User: The target is a GIY-YIG nuclease family protein.

Target sequence: MRTYFVYILASQPHGTLYVGVTNDLLSRVEAHRNGEGSKFTSRYNVGLLVHYELFTDIEQAIQREKSLKRYRRDWKINLIERENPNWQDLYPKLRALPGNASDAPGAGLGPRDKPEDDNG

Starting nanobody, numbered sequentially rather than by an antibody scheme: QVQLVESGGGLVQAGGSLRLSCAASGFTFDDYPMAWFRRAPGKEREFVAYIKLDTGSTEYTDSVKGRFTISRDHAKNTVSLQMNSLRPEDTAVYYCAKLFFRRRGLEWYWGQGTRVTVSA

Co-folded model of the target and the binder:
Amino acid sequence: MRTYFVYILASQPHGTLYVGVTNDLLSRVEAHRNGEGSKFTSRYNVGLLVHYELFTDIEQAIQREKSLKRYRRDWKINLIERENPNWQDLYPKLRALPGNASDAPGAGLGPRDKPEDDNG
Amino acid sequence: QVQLVESGGGLVQAGGSLRLSCAASGFTFDDYPMAWFRRAPGKEREFVAYIKLDTGSTEYTDSVKGRFTISRDHAKNTVSLQMNSLRPEDTAVYYCAKLFFRRRGLEWYWGQGTRVTVSA
């Protein structure tokens, strides 16, 4: 099963905003923060992850990205502030892994041998 | 060792309600989403709902909007799915899932599932 993200980056609270879509949120945001994501985000120092939405249907994710790109600026700000009123950078928390040894040891052993189809 | 244990499944008449529960252990409730997925007989696993554990922000697949409610309880380390106005097409094994953001990829960790049967 594939997972997609529509996300909003900011240069600072109420700063320059960038809307994107990806199937690998952390890698894509990391690229933007390192100046390797796009000319726009590199030029305007846009790298704070301030909002994301999860999808399992690529067409829905693409439509949502297109919709958000057409939002008025104040609508984007309202969307961000509904769940992130302090414009907290979400990237460090999402990048951090739980620090215990039980962190999904069984789930990481073989993603292609998941039991959903032939779970005898 | 991450553990997700679903409960609350059963047989229910169309129009009825069930509340599923997912007891989580082996990780700290954090920014990472938790979700419910389901697999109907003869079909692929599909997304139902997710919740961001830190903010409580939720999203639903269209077919369950207005009928299902996902919620969290930080004190009990549980995620619940209240299912109202159930229909025969809601019949499925329901899985609790936890998303981990690892290195350069996503990793879903799955519970065992709980069966929900909705009779006409």

Expert: Every structure and outcome here reflects a computed view of the interface, not a laboratory measurement.

User: In the binder's CDR2, Thr55 just grazes target Glu83. How does T55S affect recognition?

Expert: Predicted recognition suffers, and the mutant cannot be placed reliably. Serine lacks threonine's methyl group, but such a faint contact does not explain the loss.

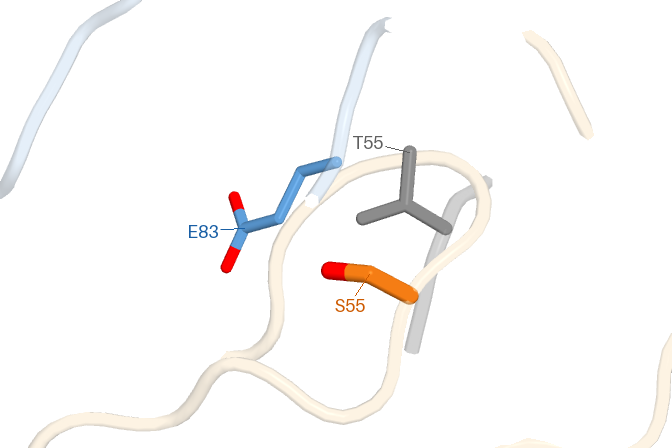
T55S beside target Glu83, with the old side chain gray, the new one orange and target residues blue. In every panel, a dashed line is a polar contact in that particular model; only those that persist from model to model count as bonds in the text.

User: CDR3's Leu99 rests against target Phe5. Does L99Y weaken or strengthen the grip?

Expert: It weakens the predicted grip, leaving the binding position uncertain. A larger ring with a polar hydroxyl may fit this hydrophobic spot poorly.

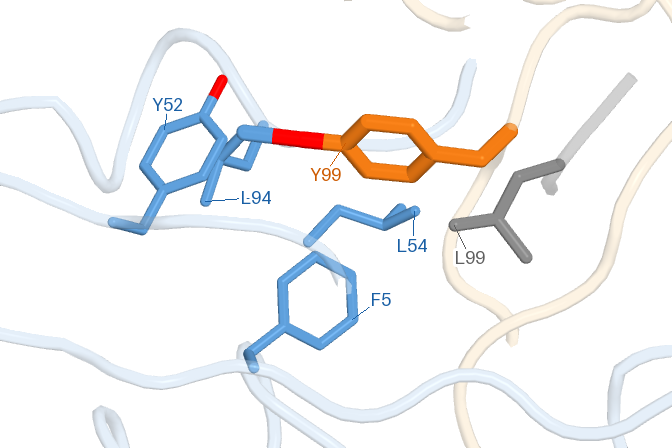
L99Y with target Phe5, Tyr52, Leu54 and Leu94.

User: Back at binder Thr55, on the fringe of target Glu83, does T55Y make the binder attach better?

Expert: No, it is predicted to attach less well, with no dependable placement. Both a smaller and a larger residue fare worse than threonine, for reasons that are unclear.

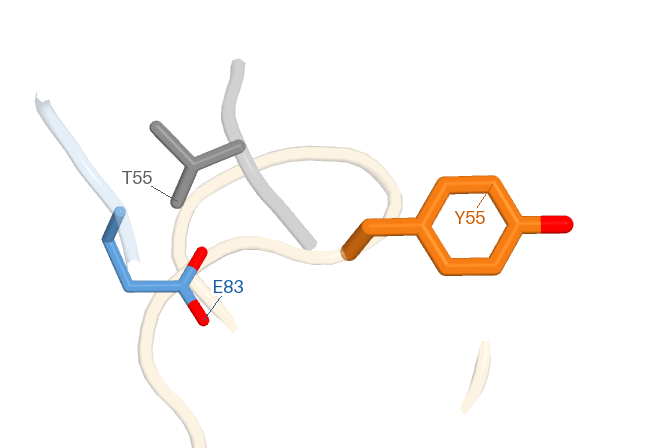
T55Y laid onto the earlier pose, near target Glu83.

User: CDR1's Pro33 brushes target Tyr52. What does P33G do to recognition?

Expert: Predicted recognition suffers greatly, and no clear binding arrangement emerges. Glycine may loosen the loop while removing nonpolar surface.

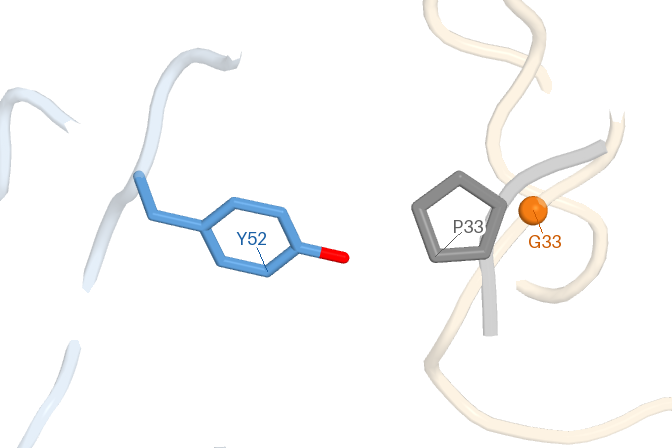
P33G laid onto the earlier pose, near target Tyr52.

User: CDR2's Lys52 lies against target Tyr52 and hydrogen-bonds to its backbone. Does K52L loosen or tighten the hold?

Expert: It loosens the predicted hold sharply, and the mutant's position is unresolved. Leucine's side chain cannot donate that hydrogen bond, which probably matters.

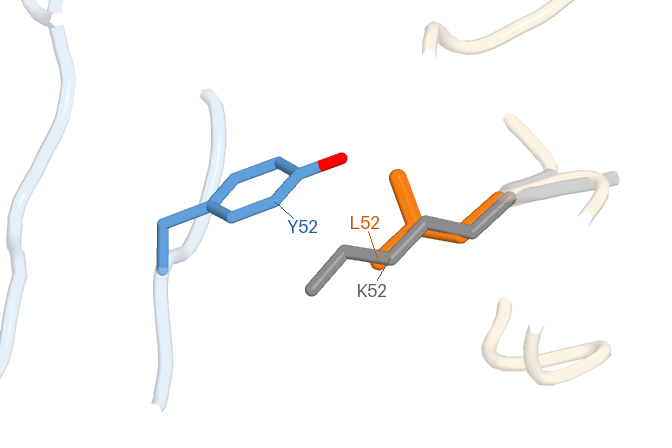
K52L laid onto the earlier pose, near target Tyr52.

User: CDR1's Phe29 has no lasting target contact, binder Thr55 grazes target Glu83, and CDR3's Arg104 skims target Asp24 and Ser27. Is attachment better with F29S, T55S and R104G together?

Expert: No, predicted attachment is about as before, so the starting design remains the running best. The binder shifts, bringing its Ser55 against target Glu83 and its framework Arg45 against target Met1. Its Ser29 stays uninvolved, and its Gly104 brushes target Asp24. Gains and losses may cancel.

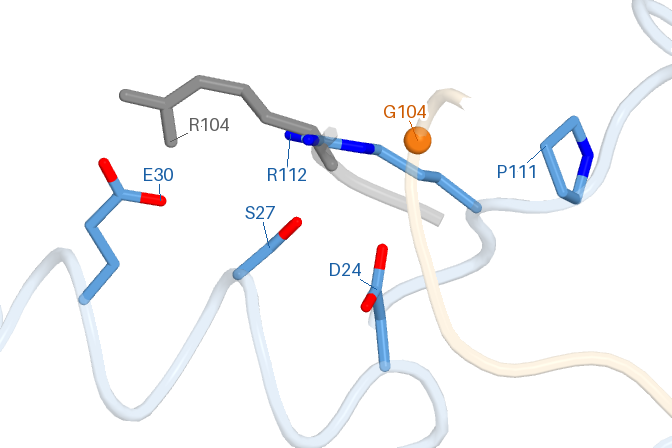
R104G with target Asp24, Ser27 and Glu30.

User: CDR1's Asp31 skims target Lys93 and Leu94, binder Lys52 bonds to target Tyr52, and CDR3's Phe101 nestles among target Phe5, Leu25, Leu26 and Leu94. How does combining D31N, K52R and F101L affect recognition?

Expert: Predicted recognition suffers badly, with no trustworthy placement. Losing the aromatic ring or altering the hydrogen-bond donor could be responsible, but no substitution is isolated.

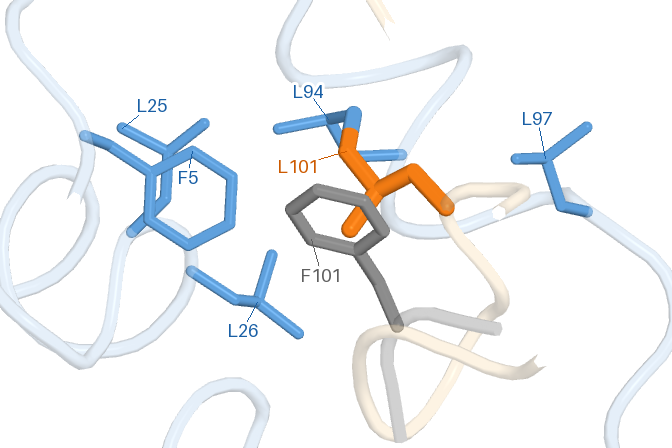
F101L with target Phe5, Leu25, Leu26, Leu94 and Leu97.

User: Binder Pro33 lightly touches target Tyr52, as binder Thr55 does target Glu83, and binder Arg104 target Asp24 and Ser27. Do P33I, T55S and R104G together weaken or strengthen the grip?

Expert: They strengthen the predicted grip, and this mutant becomes the running best. The binder repositions: its Ile33 meets target Tyr52 and Leu54, its Phe101 reaches target Leu97, and its Ser55 only grazes target Glu83. The backbones of binder Gly104 and Gly105 hydrogen-bond to target Ser27 and Asp24, respectively. Added hydrophobic contact and a closer loop may both help.

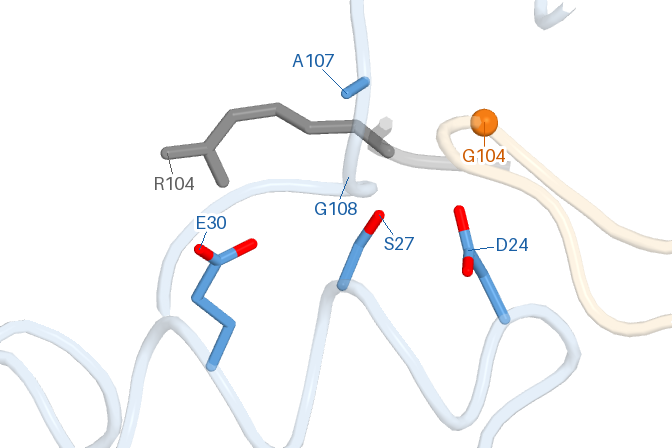
R104G with target Asp24, Ser27, Glu30, Ala107 and Gly108.

User: CDR3's Leu106 leans on target Thr3 and Phe5. Does the binder attach better after L106A?

Expert: Yes, it is predicted to attach far better, and L106A joins the running best. Alanine keeps the contact with target Phe5, while binder Phe101 trades target Leu97 for Tyr52. A smaller side chain may let the loop settle more comfortably.

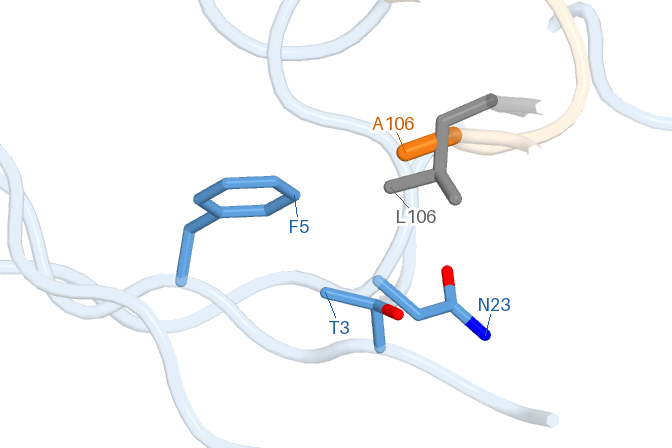
L106A with target Thr3, Phe5 and Asn23.

User: CDR3's Arg103 forms a salt bridge with target Glu30 but sits near the like charge of target Arg95. What is the effect of R103L on recognition?

Expert: Predicted recognition looks essentially the same, so arginine stays. Leucine lies against target Leu26 and Ser27, binder Gly104 gains a backbone hydrogen bond to target Ser27, and binder Trp110 meets target Met1. New contacts and relief from repulsion may offset the lost bridge.

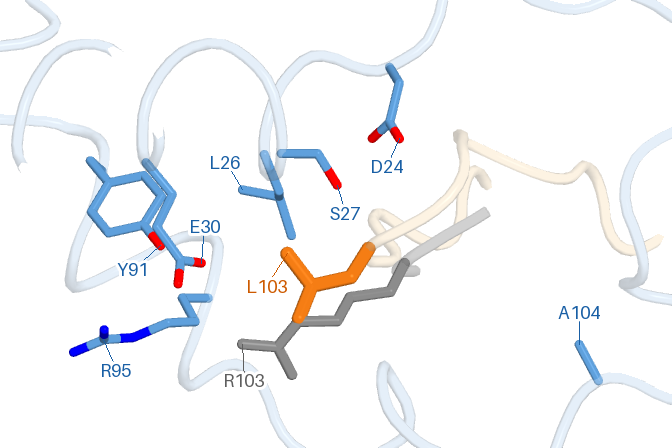
R103L with target Leu26, Ser27, Glu30 and Arg95.

User: CDR1's Tyr32 rests on target Leu97. Does Y32N weaken or strengthen the hold?

Expert: It strengthens the predicted hold and enters the running best. Asparagine only skims target Tyr52, Lys93 and Ala96, but the binder moves, bringing its Asp54, Phe100 and Trp110 against target Lys93, Leu97 and Met1, respectively. The benefit seems indirect, with the smaller residue making room for contacts elsewhere.

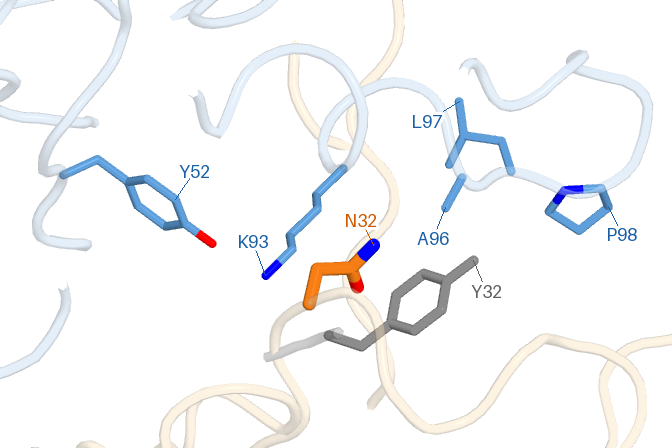
Y32N with target Tyr52, Lys93, Ala96 and Leu97.

User: In CDR3, Gly104's backbone now hydrogen-bonds to target Asp24, Ala106 touches target Thr3 and Phe5, and Trp108 contacts target Met1 and Leu54 while hydrogen-bonding to Thr3. Does combining G104K, A106Y and W108F improve attachment?

Expert: No, the mutant is predicted to attach less well. Binder Lys104 merely brushes target Asp24 and Ser27, and binder Phe108 keeps only target Met1, although binder Tyr106 adds a hydrogen bond to target Thr3's backbone. Other contacts come and go as the binder shifts. Losses at 104 and 108 may outweigh the gains, but the substitutions cannot be separated here.

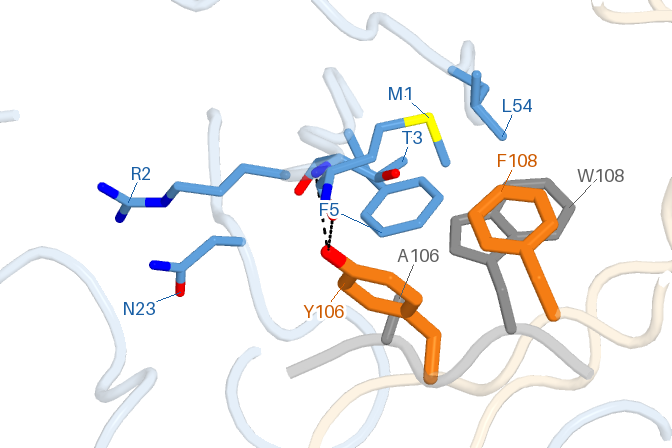
A106Y and W108F with target Met1, Thr3, Phe5 and Leu54.

User: With binder Gly104 bonded to target Asp24, how does restoring arginine alone, G104R, affect recognition?

Expert: Predicted recognition suffers. The bond disappears, and arginine only grazes target Asp24, Ala104, Ala107 and Gly108. The binder shifts, parting its Ala106 from target Thr3 and its Trp110 from target Met1. This suggests that glycine lets this loop's backbone approach the target closely.

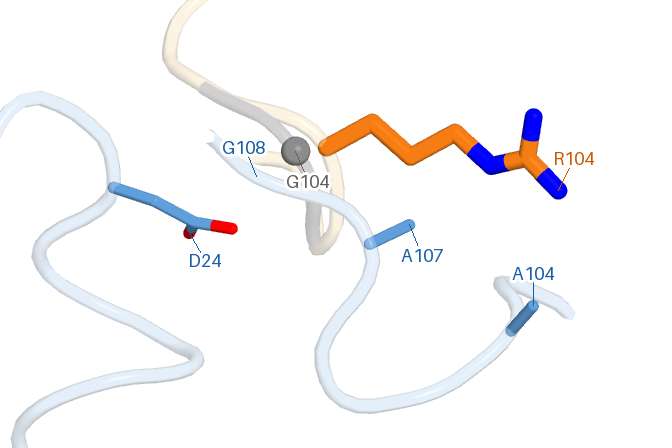
G104R with target Asp24, Ala104, Ala107 and Gly108.

User: CDR2's Tyr50 touches target Leu54 and hydrogen-bonds to its backbone. Binder Phe101 sits among target Phe5, Leu25, Tyr52 and Leu94, and binder Arg103 engages target Leu26 and Glu30. Do Y50W, F101L and R103T together weaken or strengthen the grip?

Expert: They weaken the predicted grip greatly. In a shifted arrangement, binder Trp50 lacks the hydrogen bond, binder Thr103 makes only glancing contacts, and salt bridges to target Glu30 and Lys93 vanish. Binder Leu101 keeps target Phe5 and Leu94 and gains backbone bonds to target Asn100 and Ala101. These apparently fail to compensate, though no single substitution can be blamed.

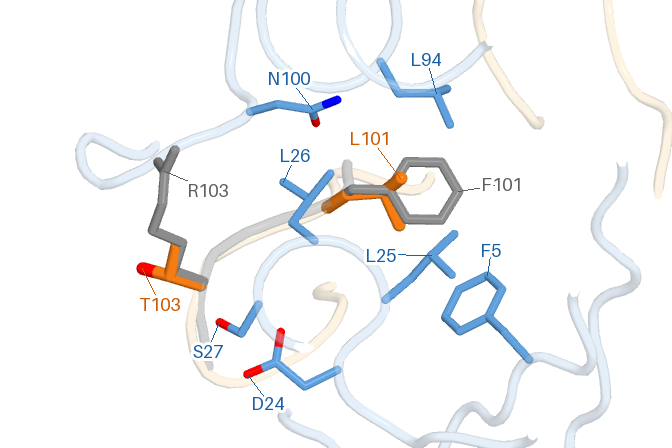
F101L and R103T, with the old binder laid onto the new pose, near target Phe5, Leu26, Leu94 and Asn100.

User: CDR3's Arg102 skirts target Asp24, Leu26, Leu97 and Pro98. Does the binder attach better after R102W?

Expert: No, predicted attachment is poorer. Tryptophan settles against target Leu97, Ala104 and Pro105, and binder Gly105 bonds to target Asp24. However, the binder moves, pulling its Phe100 off target Leu97 and its Ala106 off target Thr3. The bulky ring may displace more useful contacts.

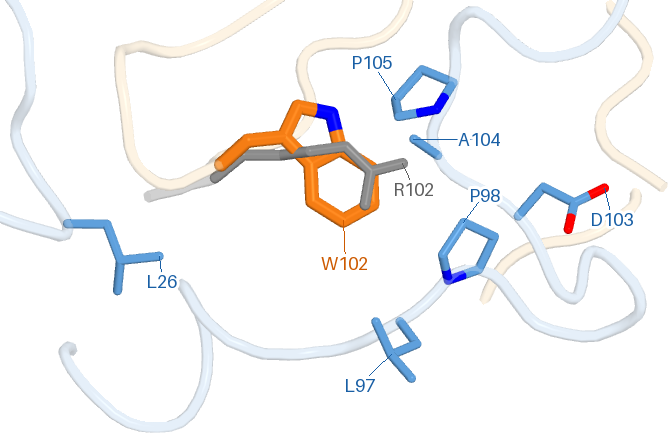
R102W, with the old binder laid onto the new pose, near target Leu97, Ala104 and Pro105.

User: Binder Lys52 still bonds to target Tyr52's backbone and now forms a salt bridge with target Glu83. What does K52N do to recognition?

Expert: Predicted recognition suffers. Asparagine scarcely reaches target Tyr52, and binder Ala106 and Trp110 lose target Thr3 and Met1, respectively. As with leucine, the likely problem is the loss of lysine's reach and charged tip.

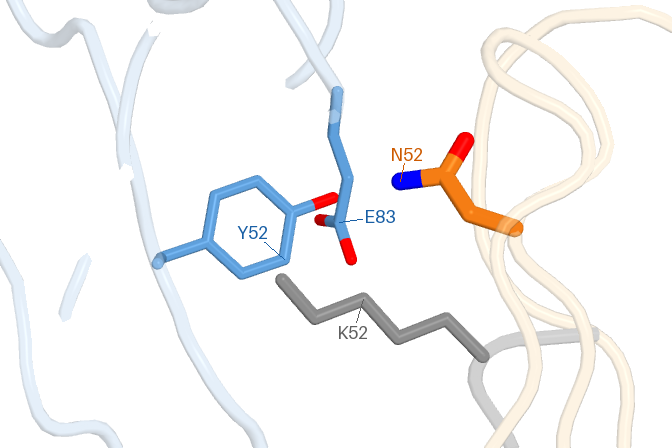
K52N with target Tyr52 and Glu83.

User: Which design is best overall, and what does this target want from a binder?

Expert: The best carries Y32N, P33I, T55S, R104G and L106A. It is predicted to bind far better than the start, with a confidently modelled interface.

Its sequence is: QVQLVESGGGLVQAGGSLRLSCAASGFTFDDNIMAWFRRAPGKEREFVAYIKLDSGSTEYTDSVKGRFTISRDHAKNTVSLQMNSLRPEDTAVYYCAKLFFRRGGAEWYWGQGTRVTVSA

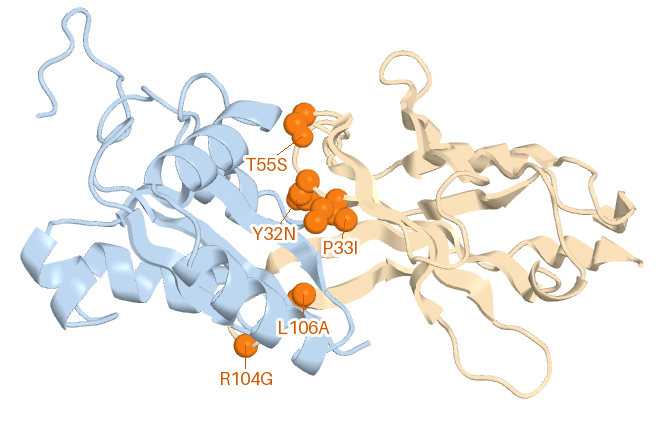
The final complex, with the target pale blue, the binder pale orange and side chains that differ from the start as orange spheres.

The predictions favor hydrophobic coverage of the target's strands: binder Leu99 and Phe101 at target Phe5, binder Ile33 at target Tyr52 and Leu54, and binder Trp108 at target Leu54 and nearby Met1. Polar anchors complete the fit. Binder Tyr50 and Lys52 hydrogen-bond to the target's backbone, while binder Lys52 and Asp54 pair with target Glu83 and Lys93. Support for binder Ile33, Tyr50, Asp54, Phe101 and Trp108 comes only from contacts or combined substitutions, and Ser55 has no demonstrated benefit of its own.

Around these anchors, the predictions favor small binder residues: asparagine at 32, glycine at 104 and alanine at 106. Position 103 accepts arginine or leucine. They disfavor glycine at 33, shorter uncharged residues at 52, tyrosine at 55 or 99, tryptophan at 102 and long side chains at 104.